A binder for this site on a bacterial four helix bundle protein had to suit a chemically mixed surface. Leucine, isoleucine and tyrosine offered nonpolar area to bury, but they lay among hydroxyl groups, histidines and positive charges, which are costly to remove from water without a new partner.

Target sequence: MASDFRSLTVWQEARRLTVAVYEATKKFPKEEIFGLVSQLRRSAVSVVASIAEGYGRSLHKDRVQFLVIARGSMNETRTHILIASDLGYITEEEQDRLDKQYEVLTRQVNALITHIRKHANK

Starting 64-residue minibinder: PISEFDLIDRAIVILIKNGVEDDETMSYGKKLVAKYGKDARNIEEARNVIQKVVKILREKGLIQ

Predicted structure:
């Protein structure tokens, strides 16, 4: 109820974006099923999973470590989205919309990391 | 009661949506949210505190 990662807005936003990635990849060519589709979905899920795992850690250092992992997975996801656009699997408009949403999520994660580090020095 | 981490998590997304773009304003907003929200018991009370902070930031000219 109160101490559940599912109540975190950063987790909820990451989850929503992951679903959007799954939807966008549905129209990719079948030859990409075990290529870009698999890689893109994997990295997007990793963002959500890493945020949840960090929430369960008691040490500030561990929480930051998993948020840093989530940030890396966001960059990987954004890279895959750009490649998908370069290959014509999604439109430039769809790529821009998804990228901007991941950019906002990155700002949320950065602000959380800063907050934890500031309070860990106390 | 809602933890400070959960409160700050909610604050960050609302502050971004209300036009906070720079680190100094974000830091100040988070500080105010932590101060005014320390006794928030649930999501609704947390949101009310955060909206109060948004209003303060606007009044100070730190966001539009």
């Amino acid at each position: 109820m109160a101490s559940d990662f599912r109540s975190l807005t950063v987790w909820q936003e990451a989850r929503r974006l992951t679903v959007a990635v799954y939807e966008a990849t549905k129209k990719f060519p079948k030859e990409e099923i075990f290529g870009l589709v698999s890689q893109l979905r994997r990295s997007a899920v990793s963002v959500v999973a890493s945020i949840a795992e960090g929430y369960g850690r008691s040490l500030h250092k561990d929480r930051v470590q998993f948020l840093v992992i989530a940030r890396g997975s966001m960059n990987e996801t954004r890279t895959h989205i750009l490649i998908a656009s370069d290959l014509g699997y999604i439109t430039e408009e769809e790529q821009d919309r998804l990228d901007k949403q991941y950019e906002v999520l990155t700002r949320q994660v950065n602000a959380l990391i800063t907050h934890i580090r500031k309070h860990a020095n106390k | 009661p809602i933890s400070e981490f959960d409160l700050i998590d909610r604050a960050i997304v609302i502050l971004i949506k209300n036009g906070v773009e720079d680190d100094e304003t974000m830091s100040y907003g988070k500080k105010l949210v932590a101060k005014y929200g320390k006794d928030a018991r649930n999501i609704e009370e947390a949101r009310n505190v955060i909206q109060k902070v948004v209003k303060i930031l606007r009044e100070k000219g730190l966001i539009q």

All structures and binding outcomes below came from computation, with none measured by experiment.

## Variant 1: I16A

I16A, in the binder's first helix, made predicted binding much weaker than that of the starting design. Ile16 had rested against target Arg107 and Gln108, and alanine probably left too little side chain to reach them. The variant could not be placed reliably on the target.

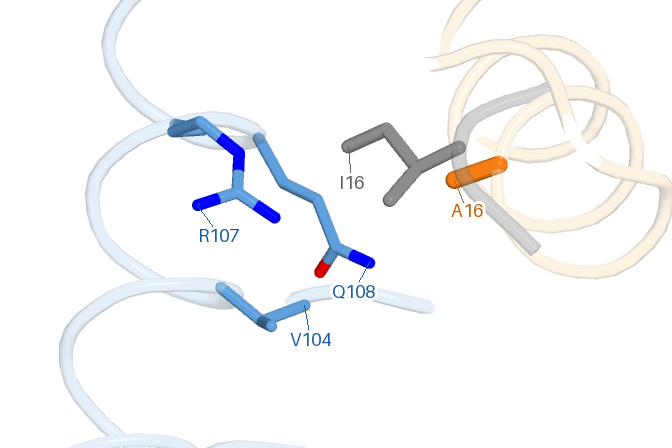
I16A is shown with the old side chain in gray, the new one in orange, and target Val104, Arg107 and Gln108 in blue. Each close-up shows one of several predicted models, with close polar atoms joined by dashes; the text counts only contacts that most of the models share.

## Variant 2: V20M

The loop replacement V20M was expected to hurt binding severely. Binder Val20 had hydrogen-bonded to target Arg107 through its backbone. Methionine has the same backbone groups, so that contact alone did not explain the loss, and no dependable complex emerged.

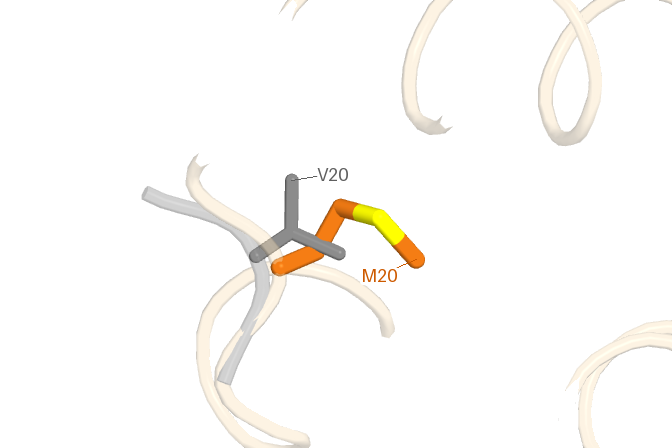
V20M is shown with no target residue near enough to draw.

## Variant 3: K30W

With K30W in the second helix, predicted binding was far weaker. Binder Lys30 had donated a hydrogen bond to the backbone of target Ala111. A rigid indole may have been too bulky here, although the variant's placement was too uncertain to tell.

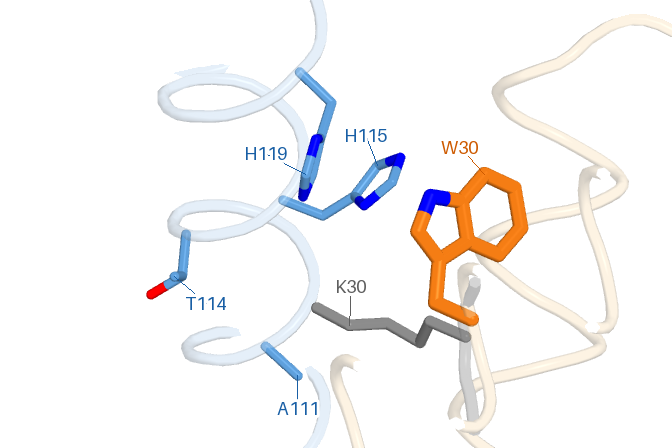
K30W appears with target Ala111, Thr114, His115 and His119.

## Variant 4: K31D

K31D gave stronger predicted binding and became the current lead. On the binder's second helix, Lys31 had lacked a steady partner, whereas Asp31 formed a salt bridge with target Lys118. Reversing the charge plausibly turned repulsion into attraction. Binder Glu4 also gained a hydrogen bond to target His115, while binder Ile16 lost contact with target Gln108.

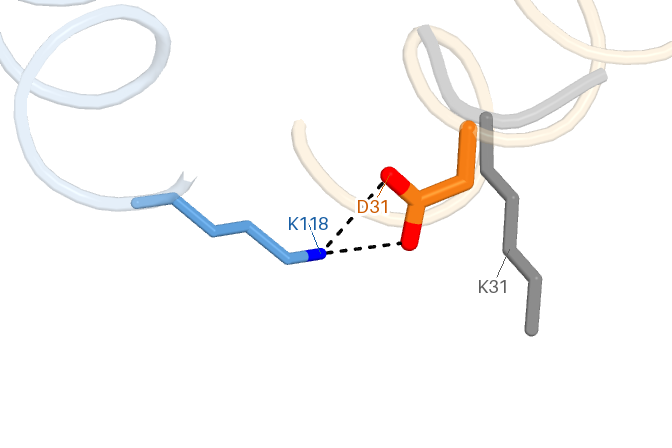
K31D is drawn beside target Lys118.

## Variant 5: P1M, F5E, D6L, D31K

Together, P1M, F5E, D6L and D31K were expected to hurt greatly. Binder Phe5 had nestled among target Leu8, Tyr55, Arg63, Leu112 and Ile116; Glu5 only touched Tyr55 and paired with Arg63. Restoring binder Lys31 removed the bridge to target Lys118. Binder Leu6 met target Ala2, Ser7 and Leu8, while the new Met1 found no lasting partner. The lost packing and lost bridge could both have contributed.

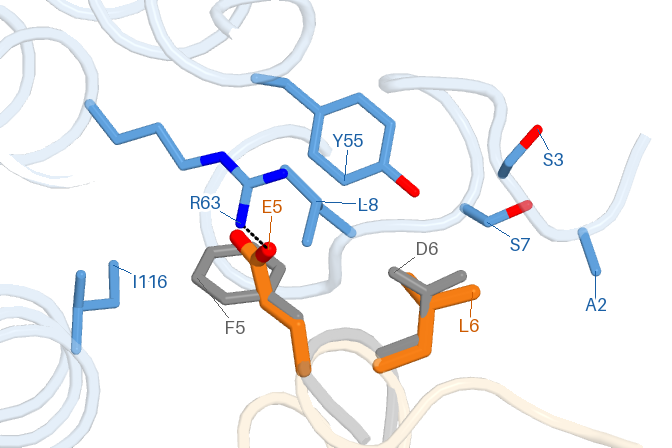
F5E and D6L are shown with target residues including Ser7, Leu8, Tyr55 and Arg63.

## Variant 6: F5E, I8V, I16E, K30M

Combining F5E, I8V, I16E and K30M left predicted binding far weaker, with no trustworthy bound structure. Two nonpolar binder contacts became acidic, and binder Ile8, which had leaned on target His115, was shortened. Reduced hydrophobic burial was a likely cause, but no replacement was isolated.

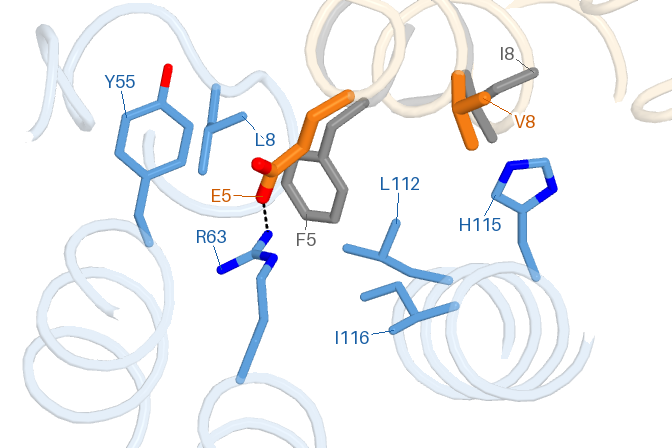
F5E and I8V appear with target Leu8, Tyr55, Arg63, Leu112, His115 and Ile116.

## Variant 7: R10E, I16A, S27E, K30S

The set R10E, I16A, S27E and K30S was expected to hurt substantially. Binder Arg10, Ile16 and Lys30 had contacted target Thr9, Arg107 and Ala111, respectively; the new contacts could not be established. I16A had been damaging alone and may have been so here.

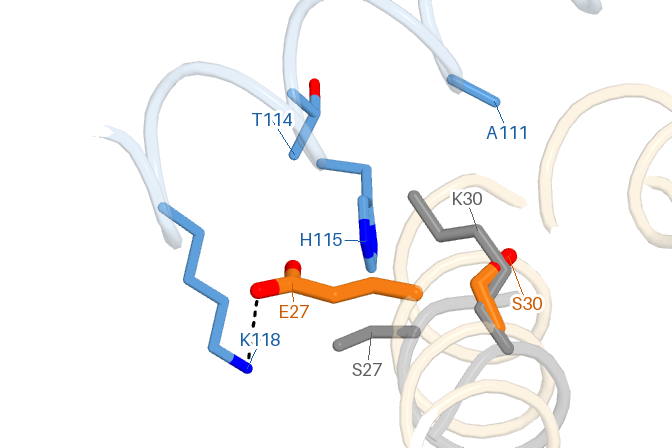
S27E and K30S are shown with target Ala111, Thr114, His115 and Lys118.

## Variant 8: D6Q, I16E, K30F, R58K

D6Q, I16E, K30F and R58K produced weaker predicted binding. Binder Gln6 hydrogen-bonded to target Ser7, binder Glu16 paired with target Arg107 and Gln108, and binder Phe30 covered target Ala111 and His115. Binder position 58 remained without steady contact. These gains were perhaps outweighed as binder Phe5, Val13 and Val20 lost their respective contacts with target Ile116, Gln108 and Arg107.

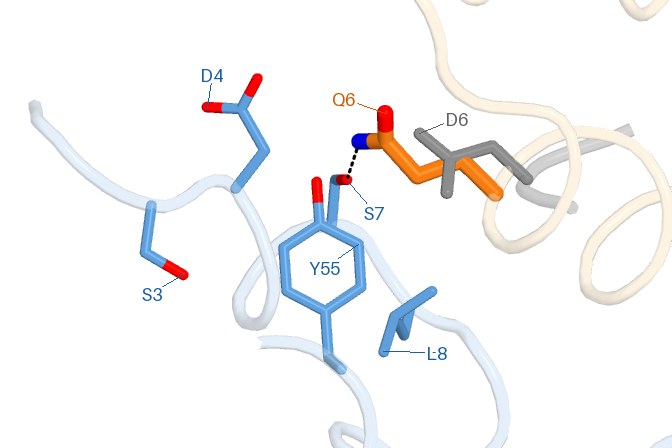
D6Q is drawn with target Ser3, Asp4, Ser7, Leu8 and Tyr55.

## Variant 9: K30L

K30L made predicted binding much stronger and joined K31D in the current lead. Binder Leu30 gave up the hydrogen bond to target Ala111 and only grazed that residue and His115. Nearby, however, binder Ser27 and Asp31 gained hydrogen bonds to target Lys118 and His119, respectively. Removing a positive charge without adding tryptophan's bulk may have let the second helix settle more favorably.

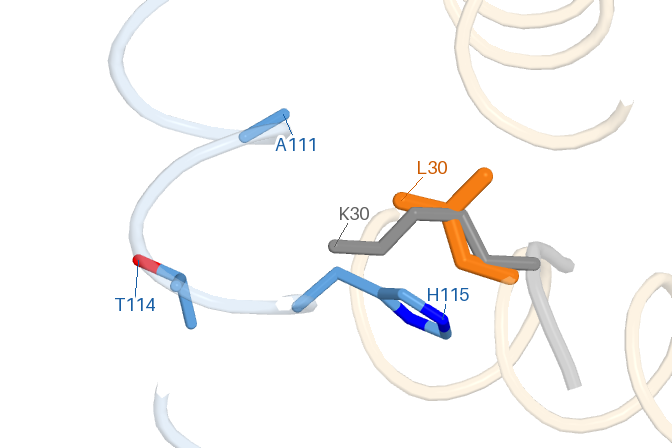
K30L appears with target Ala111, Thr114 and His115.

## Variant 10: E4Q, I8Q, I12D, V20Q

With E4Q, I8Q, I12D and V20Q, predicted binding became far weaker, and no reliable arrangement was found. Binder Ile12 had lain against target Gln108, Ala111 and Leu112, and binder Ile8 against target His115. Burying polar groups there was probably costly, though the four effects could not be separated.

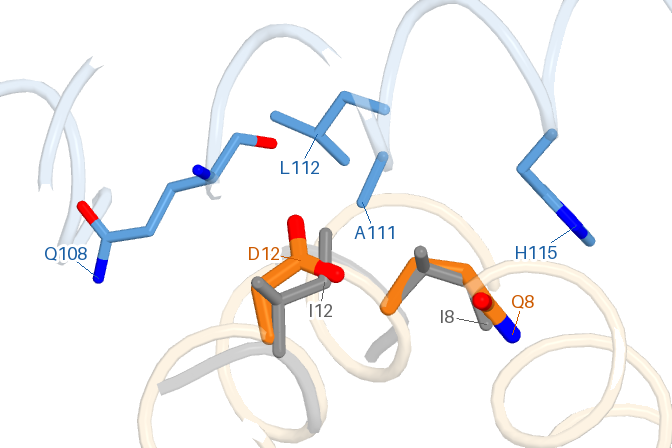
I12D and I8Q are shown with target Gln108, Ala111, Leu112 and His115.

## Variant 11: D6L, R10E, I12V, V13A

The first-helix replacements D6L, R10E, I12V and V13A were expected to help, and all entered the current lead. Binder Leu6 exchanged a hydrogen bond to target Tyr55 for packing against Ser7 and Leu8. Binder Glu10 bonded to target Thr9, where arginine had reached the Ser7 backbone. Binder Val12 kept target Gln108 and Ala111 but lost Leu112, and binder Ala13 still touched target Thr9.

Elsewhere, binder Phe5 gained target Leu67 and binder Ile16 regained target Gln108, while binder Asp9 lost part of its bonding to target Thr9. The helix may have seated itself differently, but no single replacement could be credited.

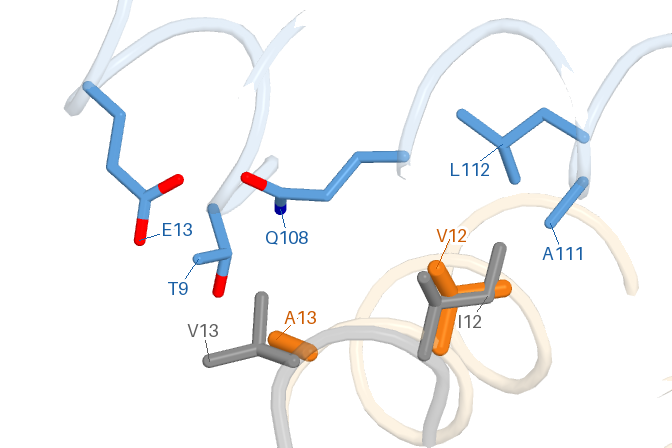
I12V and V13A appear with target Thr9, Glu13, Gln108, Ala111 and Leu112.

## Variant 12: D9V

D9V led to weaker predicted binding. Binder Asp9, in the first helix, had hydrogen-bonded to the backbone of target Thr9 and Val10. Valine touched target Leu8 and Leu112, but its side chain could not supply those bonds, which likely mattered. Binder Glu4 and Phe5 also lost contacts, and gains such as a salt bridge from binder Lys17 to target Glu13 did not compensate.

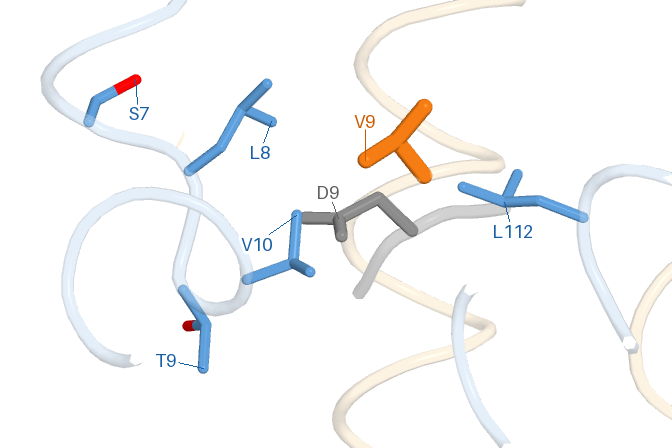
D9V is drawn with target Ser7, Leu8, Thr9, Val10 and Leu112.

## Variant 13: S3L, I8T, S27E, L30Y

As a group, S3L, I8T, S27E and L30Y were expected to hurt badly, and the binding geometry was unresolved. Binder Ile8 and Leu30 had both rested on target His115, and binder Ser27 had bonded to target Lys118. Disturbing this patch from both helices was one possible explanation.

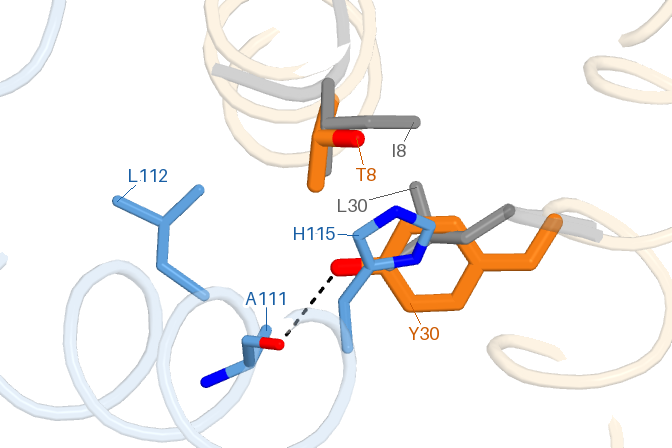
I8T and L30Y are shown with target Ala111, Leu112 and His115.

## Variant 14: E10S

E10S left predicted binding about the same and was not retained. Binder Ser10 only brushed target Thr9, suggesting that glutamate's hydrogen bond to that residue had added little.

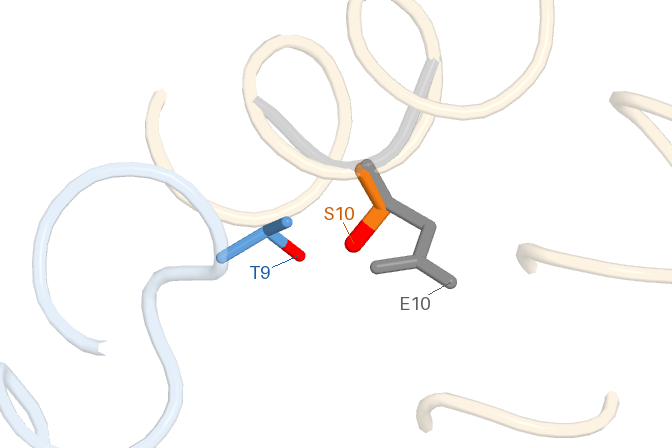
E10S appears beside target Thr9.

## Variant 15: S3F

S3F was expected to make little difference, and the current lead stood. In the binder's opening loop, Ser3 had scarcely reached target Tyr55, whereas phenylalanine lay against both Tyr55 and Arg63. The contacts did not explain why this brought no gain.

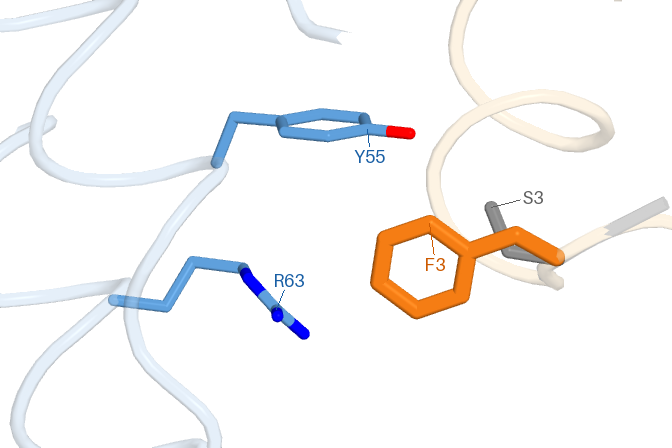
S3F is drawn with target Tyr55 and Arg63.

## Variant 16: E4I, D9N, L30F, D31N

The combination of E4I, D9N, L30F and D31N gave much weaker predicted binding and no credible complex. It enlarged binder residue 30 and removed carboxylates that had engaged target His115, Lys118 and the backbone of Thr9 and Val10. Losing those acids probably contributed.

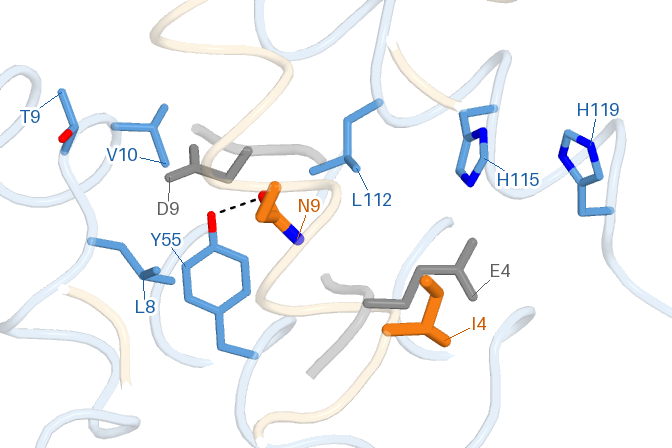
D9N and E4I appear with target residues including Thr9, Val10, His115 and His119.

## Variant 17: F5W

F5W was expected to hurt. On the binder's first helix, Trp5 kept target Leu8, Tyr55, Arg63 and Leu67 and added Gly54, but lost Leu112 and Ile116. The larger ring apparently fitted this largely nonpolar pocket less well.

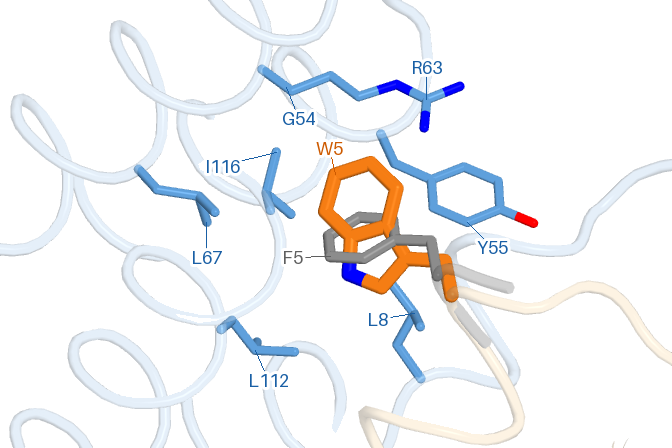
F5W is shown with target Leu8, Gly54, Tyr55, Arg63, Leu67, Leu112 and Ile116.

## Variant 18: D9N

With D9N alone, predicted binding was far weaker. Like valine, binder Asn9 touched target Leu8 and Leu112 without bonding to the backbone of Thr9 and Val10. Binder Glu4 also lost target His115, and binder Phe5 lost target Leu8. Since asparagine is close to aspartate in size, the carboxylate itself seemed important. The contacts did not show why asparagine fared worse than valine.

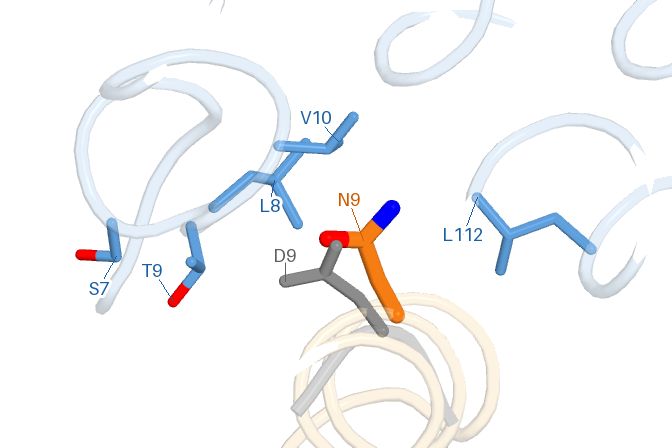
D9N is drawn with target Ser7, Leu8, Thr9, Val10 and Leu112.

## What the predictions favored

Variant 11 was the best design, carrying D6L, R10E, I12V, V13A, K30L and K31D. Its interface was modelled with confidence, and its predicted binding was much stronger than that of the start.

Final sequence: PISEFLLIDEAVAILIKNGVEDDETMSYGLDLVAKYGKDARNIEEARNVIQKVVKILREKGLIQ

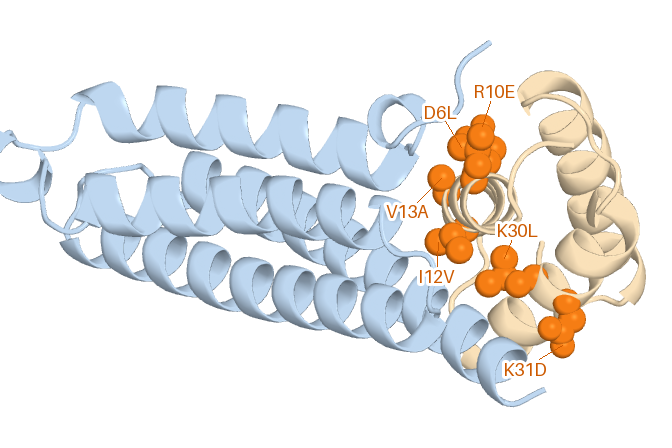
The final complex shows the target in pale blue and the binder in pale orange, with side chains that differ from the start as orange spheres.

On the binder's first helix, the predictions favored phenylalanine at position 5 for the target pocket around Leu8, Tyr55 and Leu112, aspartate at 9 for the backbone of target Thr9 and Val10, and isoleucine at 16 against target Arg107 and Gln108. Nonpolar residues at 6, 8, 12 and 13 completed this face, though they were only varied in groups. The following loop favored valine over methionine at 20. On the second helix, leucine at 30 suited target His115, and aspartate at 31 complemented target Lys118. Binder positions 3 and 10 tolerated the single replacements tried.

The predictions argued against lysine at binder positions 30 and 31, tryptophan at 5 or 30, alanine at 16, and a neutral residue at 9. Less directly, they also disfavored acids at the nonpolar contact positions 5, 12 and 16.